The surface that this nanobody covered on its target, a DUF4124 domain-containing protein from a Betaproteobacteria bacterium, was mostly helical, with a short strand and some loop residues completing the site. It was rich in arginine and glutamate, with nonpolar side chains set among the charges.

Target sequence: MKLALAAALLALALPAQAQMYKCIDATGATRYSDRPAPGCKAVDIRPSPPLSGEVKARDQDFAVQEAELKRRLLEREGAEAKAREAREMEEQRCASLRREETILASGVPVRRYNDKGEAVFMDDAVRDTRRGELAQALRGCR

Starting nanobody: QVQLQESGGGLVQPGGSLRLSCAASGTTFSLFTMGWYRQAPGKERELVASIYPLDNTNYAESVEGRFTISRDNVKNTLYLQMNSLKPEDTAMYYCRDYFTNSWGQGTQVTVSS

The predicted pose of the binder on its target:
């Protein structure tokens, strides 16, 4: 008694990810498959390179130029603000010194303190010296 | 010629009070014409108050009625009494001698809850 049994179906486990096969059927039509079969051959499918590389490089050049211009404008604005502040501070100084001169010129008694911390009235010689110093400091004022 | 040093700053709650001092030293010192300035972060330095001979005073509108400038010519010290403090008063505070155009190093005032 002959028992013919064992069509072993060998499951061919293909390990390759992204492995493609080009198959030609009986009519000559081409098909692609992700598994091997009779009439199929492995093929290598490569994507096309991108075309945008030159555009990105040119865009980077414009971005660098724009950033540089913006930086220069901010620096100029900062310098102008600082110059304006300095003029305002000098105007306040000059106005304050003029007020001191006006008071000293009026002749009203002004108290000062000597080296010992004692209150004394400013005598005429000290007043005139201070007014001379103020006149010198005011020469730089408009 | 004149060296100026501020003190008396600190952290205070809204509505609180602080007294700033500016000690002056040097070989040629005079408290005739001086001022207090302040600078908040990212803002320009602004005048707060000035004092002149015979204790004539001038104040910025934002601080008038709340702040008082004064001096003690015996101690060579300028003062700023700050009452009813607001968050807007938060700044570095500087004293200035107008004659020598000298500035102090500053003292920080912070008003927050």
């Amino acid at each position: 008694m002959k028992l013919a049994l064992a069509a072993a179906l060998l499951a061919l486990a293909l390990p390759a990810q992204a492995q493609m096969y080009k198959c030609i059927d009986a009519t000559g039509a081409t098909r692609y498959s992700d598994r091997p079969a009779p009439g199929c051959k492995a093929v290598d499918i490569r994507p096309s390179p991108p075309l945008s590389g030159e555009v990105k490089a040119r865009d980077q050049d414009f971005a660098v130029q724009e950033a540089e211009l913006k930086r220069r404008l901010l620096e100029r604005e900062g310098a102008e603000a600082k110059a304006r502040e300095a003029r305002e501070m000098e105007e306040q100084r000059c106005a304050s010194l003029r007020r001191e001169e006006t008071i000293l010129a009026s002749g009203v008694p002004v108290r000062r303190y000597n080296d010992k911390g004692e209150a004394v009235f400013m005598d005429d010689a000290v007043r005139d010296t201070r007014r001379g110093e103020l006149a010198q400091a005011l020469r730089g004022c408009r | 010629q004149v060296q100026l040093q501020e003190s008396g700053g600190g952290l205070v709650q809204p509505g609180g009070s602080l007294r700033l001092s500016c000690a002056a030293s040097g070989t040629t010192f005079s408290l005739f014409t001086m001022g207090w300035y302040r600078q908040a972060p990212g803002k320009e330095r602004e005048l707060v108050a000035s004092i002149y001979p015979l204790d004539n005073t001038n104040y910025a509108e934002s601080v008038e009625g709340r702040f008082t400038i004064s001096r003690d010519n015996v101690k060579n010290t300028l003062y700023l009494q700050m009452n009813s403090l607001k968050p807007e008063d938060t700044a570095m505070y500087y004293c200035r001698d107008y004659f020598t155009n000298s500035w102090g190093q500053g003292t920080q005032v912070t008003v927050s809850s």

Every effect on binding reported here came from a calculation on a predicted structure, and neither was measured. Residues are numbered sequentially along each chain, not by an antibody scheme. Each mutant was made from, and compared with, the best design so far, called the template.

## Mutant 1: P53W

The binder's Pro53, in CDR2, rested against the target's Glu100 and Ile103. With tryptophan in its place, computed binding went down sharply. No reliable binding arrangement emerged, perhaps because the large indole could not fit where the compact proline had sat.

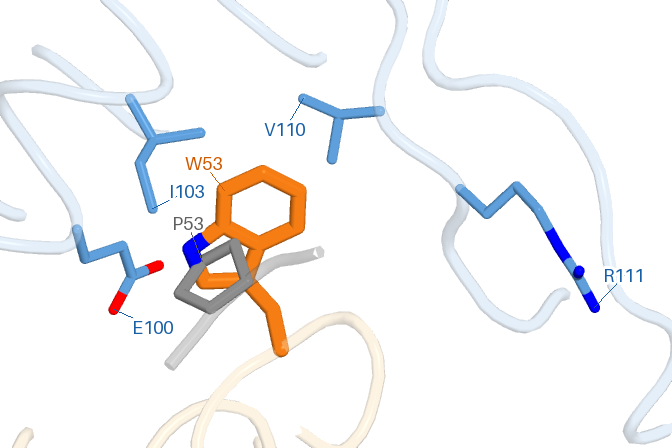
P53W is shown with the old side chain in gray, the new one in orange, and target residues Glu100, Ile103, Val110 and Arg111 in blue. Only one of the repeated predictions is pictured each time, with dashes for its possible hydrogen bonds; the text goes by what most predictions agree on, which may be fewer bonds.

## Mutant 2: F32R

Arginine replaced Phe32 of CDR1, whose ring lay against the target's Glu100, Arg112, Met122 and Arg130. The predicted effect was strongly negative, and the binder could not be placed with confidence. A positive charge probably sat poorly beside two target arginines.

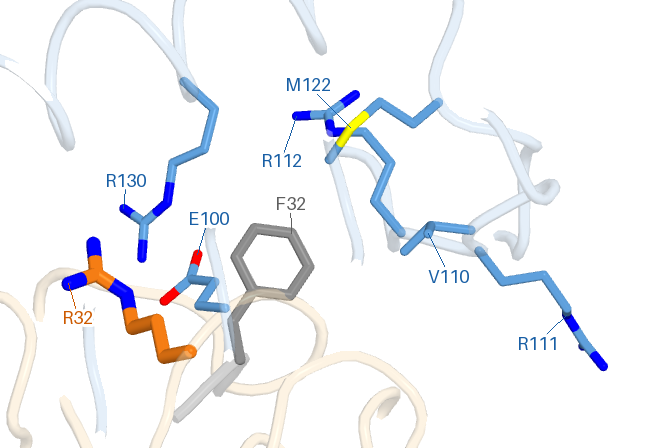
F32R is laid onto the template's pose, near target Glu100, Arg112, Met122 and Arg130.

## Mutant 3: P53F/Y98A

Pro53, beside the target's Glu100 and Ile103, became phenylalanine. Alanine replaced Tyr98 of CDR3, which touched the target's Arg93 and Ser96 and hydrogen-bonded to Arg93 through its own backbone. Computed binding went far down, leaving no trustworthy model. Either added bulk or the missing tyrosine ring could have been responsible.

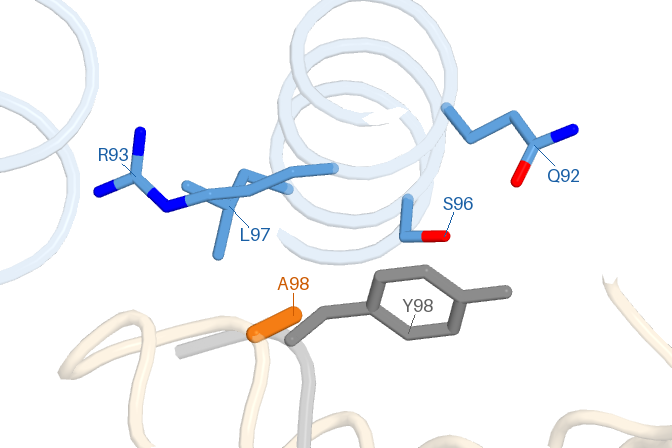
Y98A appears with target Gln92, Arg93, Ser96 and Leu97.

## Mutant 4: Y52R/F99I

Tyr52 of CDR2 hydrogen-bonded to the target's Ser96 and leaned on Arg99, while Phe99 of CDR3 met the target's Arg130, Glu133 and Leu134. Swapping both had a large negative predicted effect, and the binder's position became uncertain. Repulsion between the new arginine and the target's Arg99 was plausible, though this mutant could not separate the swaps.

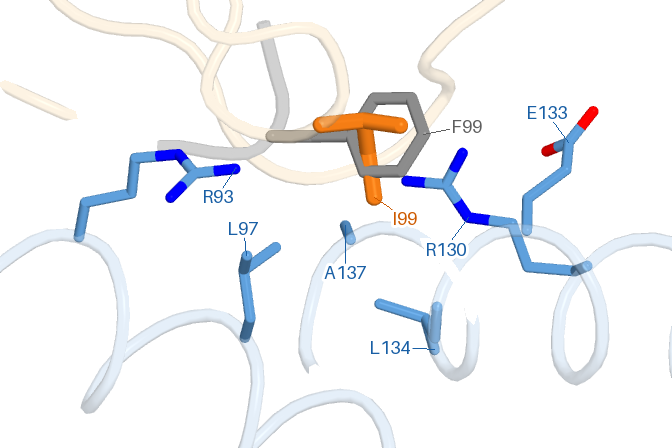
F99I is drawn among target Leu97, Arg130, Glu133 and Leu134.

## Mutant 5: F32R/Y98T

Arginine again replaced Phe32, next to the target's Met122 and Arg130, while threonine replaced Tyr98 over the target's Arg93 and Ser96. Computed binding went down steeply, with no dependable complex to inspect. F32R had done similar damage alone, so little could be learned about the threonine.

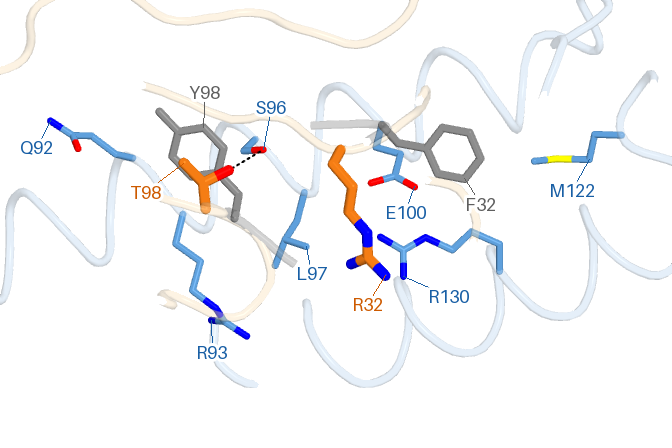
F32R/Y98T is shown with target Arg93, Ser96, Glu100, Met122 and Arg130.

## Mutant 6: F32V/Y52M

Two aromatic residues became nonaromatic: Phe32, by the target's Glu100 and Met122, and Tyr52, by the target's Ser96 and Arg99. The predicted effect was heavily negative. No convincing arrangement was found, so the cause stayed unclear, although valine may have been too short to span the phenylalanine's partners.

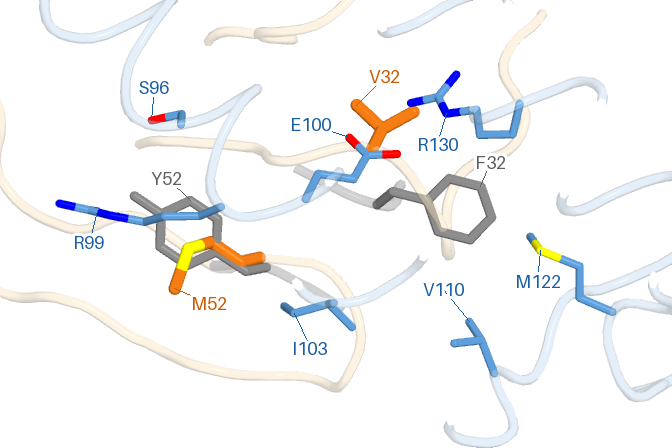
F32V/Y52M is overlaid on the template's pose, beside target Ser96, Arg99, Glu100 and Met122.

## Mutant 7: S30D/P53Y

Ser30 of CDR1 only grazed the target's Arg130, and Pro53 sat on the target's Glu100 and Ile103. With aspartate and tyrosine in their places, computed binding went down a long way.

Asp30 reached the target's Arg112 and hydrogen-bonded to the backbone of Tyr113. Tyr53 touched the target's Ile103 and Val110 and bonded to the backbone of Pro109. However, the binder's Phe32 lost Met122, and its Tyr52 lost Ser96. The new contacts may have come at the expense of more useful ones.

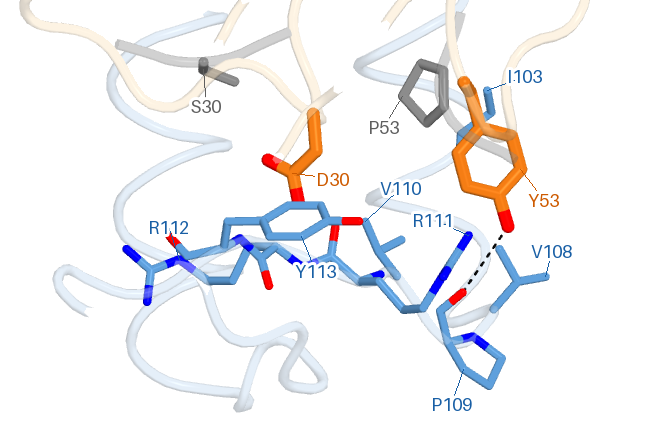
S30D/P53Y appears with target Ile103, Pro109, Val110, Arg112 and Tyr113.

## Mutant 8: Y98F/F99G

Tyr98, on the target's Arg93 and Ser96, shed its hydroxyl, and Phe99, on the target's Arg130, Glu133 and Leu134, shed its whole side chain. A strongly negative predicted effect followed, without a reliable structure. Glycine may have left a gap and loosened CDR3, but the hydroxyl could also have mattered.

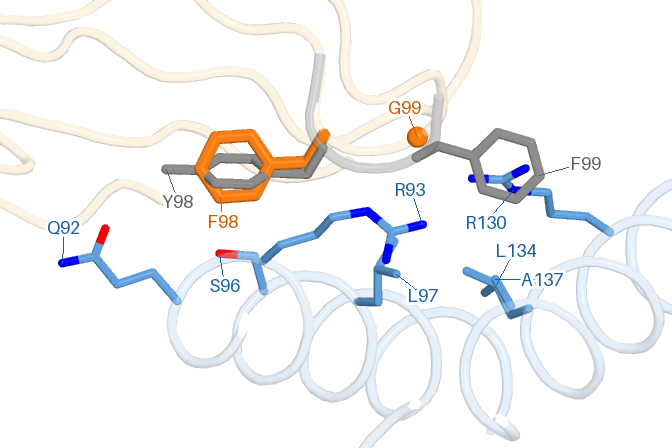
Y98F/F99G is drawn near target Arg93, Ser96, Arg130 and Leu134.

## Mutant 9: Y98W

Tryptophan alone was swapped in for Tyr98, against the target's Arg93 and Ser96. Computed binding went down markedly, and the binder had no well-defined placement. Being aromatic was apparently not enough here, and the size or hydroxyl of tyrosine may have counted.

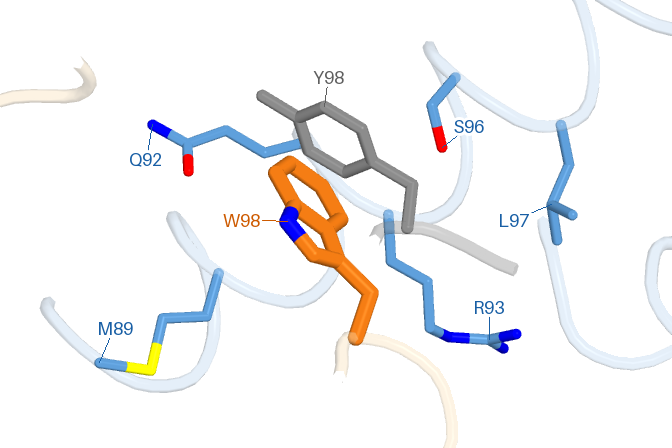
Y98W is shown beside target Met89, Gln92, Arg93, Ser96 and Leu97.

## Mutant 10: S30Y/Y52D

Tyrosine replaced Ser30, which brushed the target's Arg130, and aspartate replaced Tyr52, which contacted the target's Ser96 and Arg99. Computed binding went up, and this mutant became the template.

Tyr30 lay against the target's Arg112 and Val126. Asp52 gave up the hydrogen bond to Ser96 but formed a salt bridge with the target's Arg99 and touched Ile103. Elsewhere, the binder's Arg96 settled against Met89 and its Asn73 left Tyr113. Charge pairing and a broad ring against an arginine could each have helped, but neither swap was tested alone.

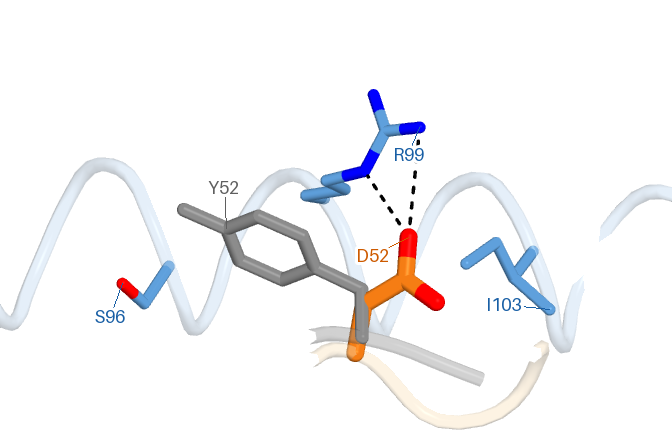
Y52D appears with target Ser96, Arg99 and Ile103.

## Mutant 11: R96W/F99W

Arg96 of CDR3 touched the target's Met89 and hydrogen-bonded to its backbone, while Phe99 met the target's Arg130, Glu133 and Leu134. Making both tryptophan had a severely negative predicted effect, and no credible complex resulted. Two indoles may have crowded the loop, and the arginine's long polar reach was gone.

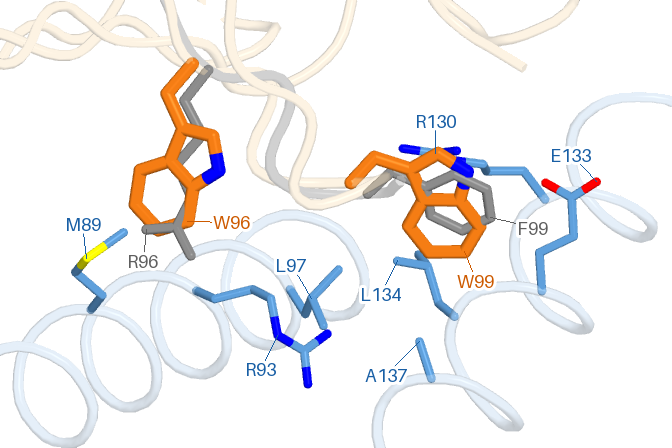
R96W/F99W is drawn with target Met89, Arg93, Arg130 and Leu134.

## Mutant 12: F32W/L54F

Phe32 touched the target's Glu100, Val110, Arg112, Met122 and Arg130, and Leu54 of CDR2 touched the target's Ile103 and Val108. When both were enlarged, computed binding went down, though less drastically than in the earlier losses.

The binder shifted. Trp32 lay on the target's Arg130, Glu133 and Leu134, and Phe54 on Glu100, Ile103, Leu104 and Val110. The binder's Asp52 lost its salt bridge and its Tyr30 left Val126, suggesting that making room for the larger rings disturbed other contacts.

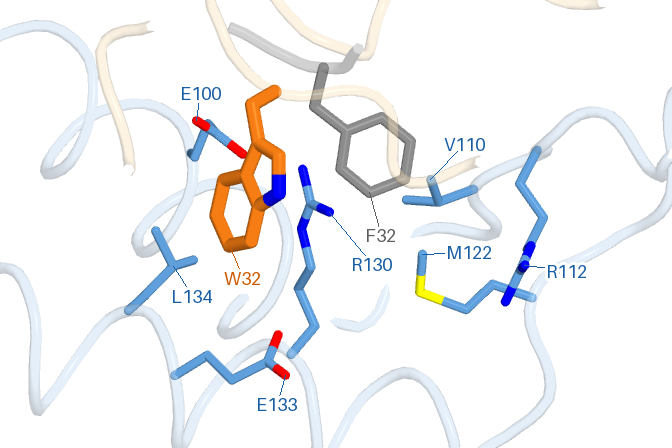
F32W is shown among target Glu100, Met122, Arg130, Glu133 and Leu134.

## Mutant 13: R96L/Y98H

Leucine replaced Arg96, the partner of the target's Met89, and histidine replaced Tyr98, on the target's Arg93 and Ser96. The predicted effect was large and negative, with the docking left unresolved. Leucine's side chain could not hydrogen-bond and histidine offered a smaller ring, so either might have contributed.

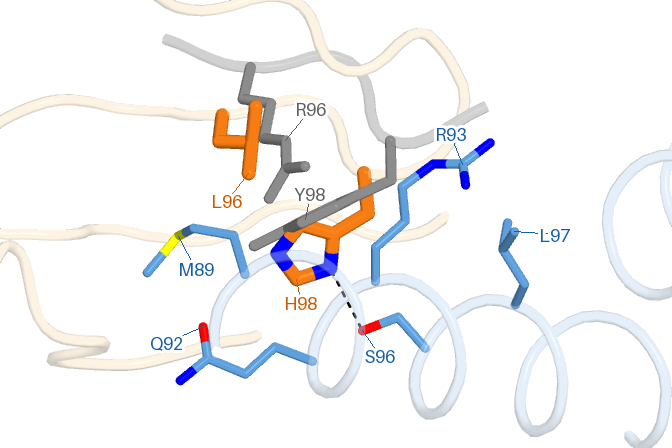
R96L/Y98H appears beside target Met89, Gln92, Arg93 and Ser96.

## Mutant 14: N56A/Y98D

Asn56 of CDR2, which scarcely reached the target's Arg99, became alanine, and Tyr98, on the target's Arg93 and Ser96, became aspartate. Computed binding went down greatly, and no contacts could be assigned reliably. An acid near Arg93 may have been a poor substitute for the ring, although its effect was not isolated.

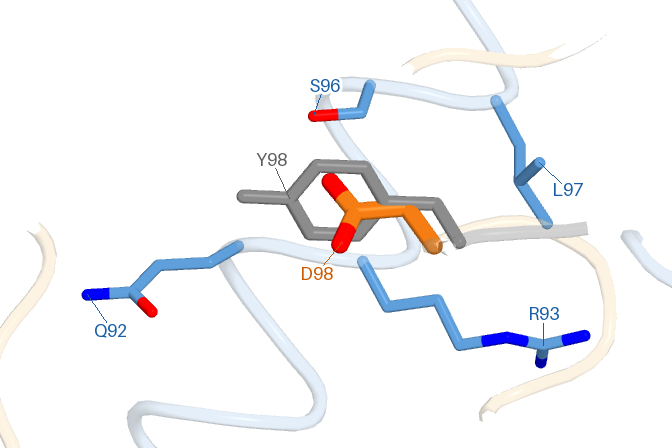
Y98D is laid onto the template's pose, with target Gln92, Arg93, Ser96 and Leu97.

## Mutant 15: Y98P

Proline replaced Tyr98, which rested on the target's Arg93 and Ser96. The predicted effect was deeply negative.

Pro98 kept the backbone hydrogen bond to the target's Arg93 and touched Ser96 and Leu97, but no longer lay against the arginine. The binder's Asp52 salt bridge and some framework packing on the target's Met89 and Gln92 also disappeared. The backbone bond thus seemed insufficient without the tyrosine side chain.

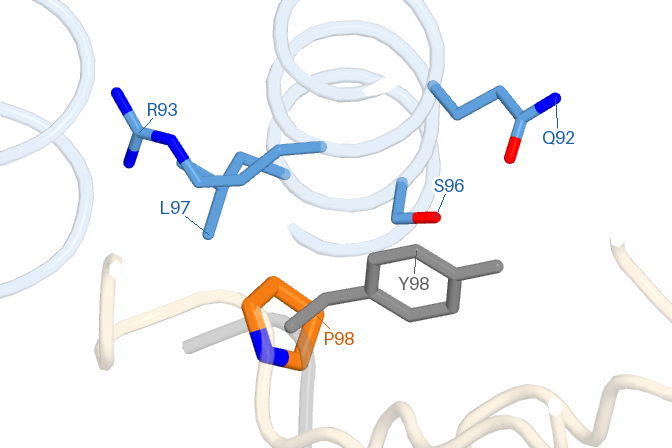
Y98P is drawn near target Gln92, Arg93, Ser96 and Leu97.

## Mutant 16: F99I

Isoleucine, this time on its own, replaced Phe99 against the target's Arg130, Glu133 and Leu134. The predicted effect was positive, and the swap joined S30Y/Y52D in the template.

Ile99 kept those partners and the backbone hydrogen bond to Arg93, and both it and the binder's Tyr98 gained contact with the target's Leu97. The branched side chain probably fitted better between the two target leucines. This seemingly outweighed the binder's Arg96 approaching the like-charged Arg93 and its Tyr37 losing packing against Gln92. In hindsight, Y52R was the likelier culprit in mutant 4, though the template differed.

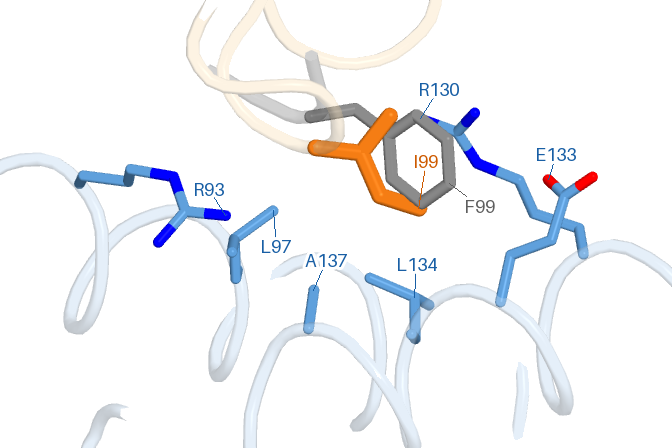
F99I is shown with target Arg93, Leu97, Arg130, Glu133 and Leu134.

## Mutant 17: Y30F/L54F

Phenylalanine replaced both Tyr30, on the target's Arg112, and Leu54, on the target's Ile103, Val108 and Val110. Computed binding went far down.

Phe30 made no consistent contact, Phe54 lacked the contact with Val108, and the binder's Asp52 stopped resting on Arg99 and Ile103. Both mutants containing L54F disturbed Asp52, hinting that the ring displaced CDR2, but the missing Tyr30 hydroxyl could have shared the blame.

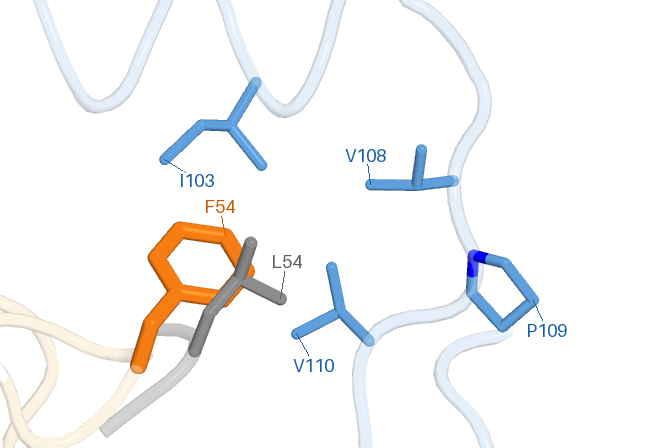
L54F appears among target Ile103, Val108, Pro109 and Val110.

## Mutant 18: P53A

Pro53, against the target's Glu100 and Ile103, was trimmed to alanine. This had a strongly negative predicted effect. Ala53 only skimmed those residues, while the binder's Asp52 lost Ile103 and its Leu54 lost Val108. Proline probably both filled the space and held its neighbours in position.

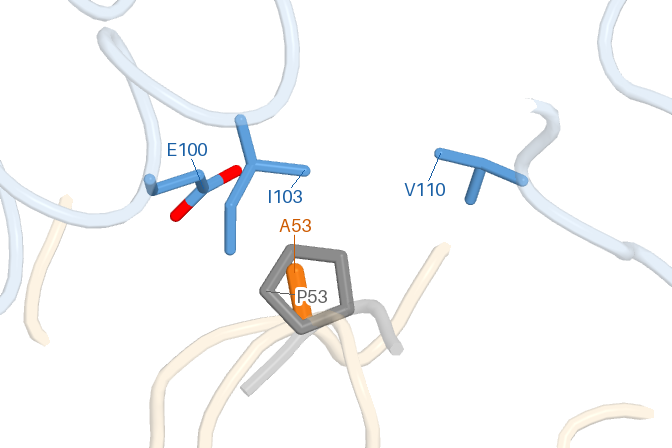
P53A is drawn beside target Glu100, Ile103 and Val110.

## The resulting design and the target's preferences

The best design overall carried S30Y/Y52D/F99I. Its computed binding was up from the start, and its interface was predicted with moderate confidence.

Final nanobody: QVQLQESGGGLVQPGGSLRLSCAASGTTFYLFTMGWYRQAPGKERELVASIDPLDNTNYAESVEGRFTISRDNVKNTLYLQMNSLKPEDTAMYYCRDYITNSWGQGTQVTVSS

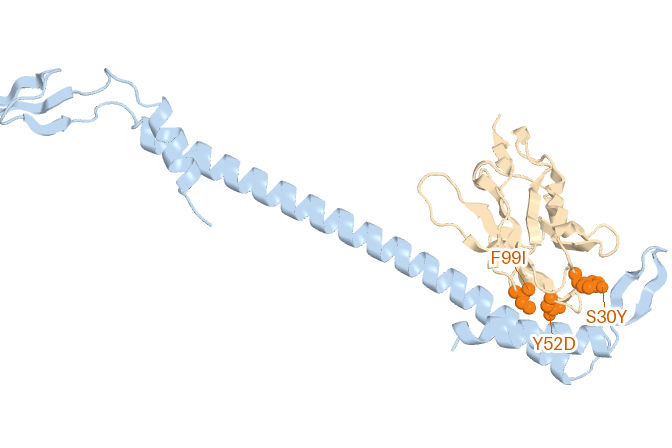
The whole final complex is shown with the target in pale blue, the binder in pale orange, and the side chains changed by S30Y/Y52D/F99I as orange spheres.

In CDR3, the predictions favored tyrosine at 98, over the target's Arg93 and Ser96, and a branched, nonpolar isoleucine at 99, near the target's Leu97 and Leu134. Every mutant that changed Tyr98 fared much worse. The binder's Arg96 and its framework residues Tyr37, Arg45 and Trp103 gathered around the target's Met89, although Arg96 was only changed in pairs and the framework was never varied.

In CDR2, they favored compact, rigid proline at 53 and leucine at 54, on the nonpolar patch around the target's Ile103. Aspartate at 52 appeared to suit the target's Arg99, though the final model showed contact without the earlier salt bridge. In CDR1, they favored phenylalanine at 32, among the target's Glu100, Met122 and Arg130, and tyrosine at 30 against Arg112. The evidence for Tyr30 and Asp52 was joint.

The predictions argued against arginine at 32 and probably at 52, where the target presented arginines of its own, and against enlarging or trimming Pro53. Every mutant that introduced tryptophan also lowered computed binding. Overall, they favored side chains that fitted the available space and the nearby charge while leaving their neighbours in place.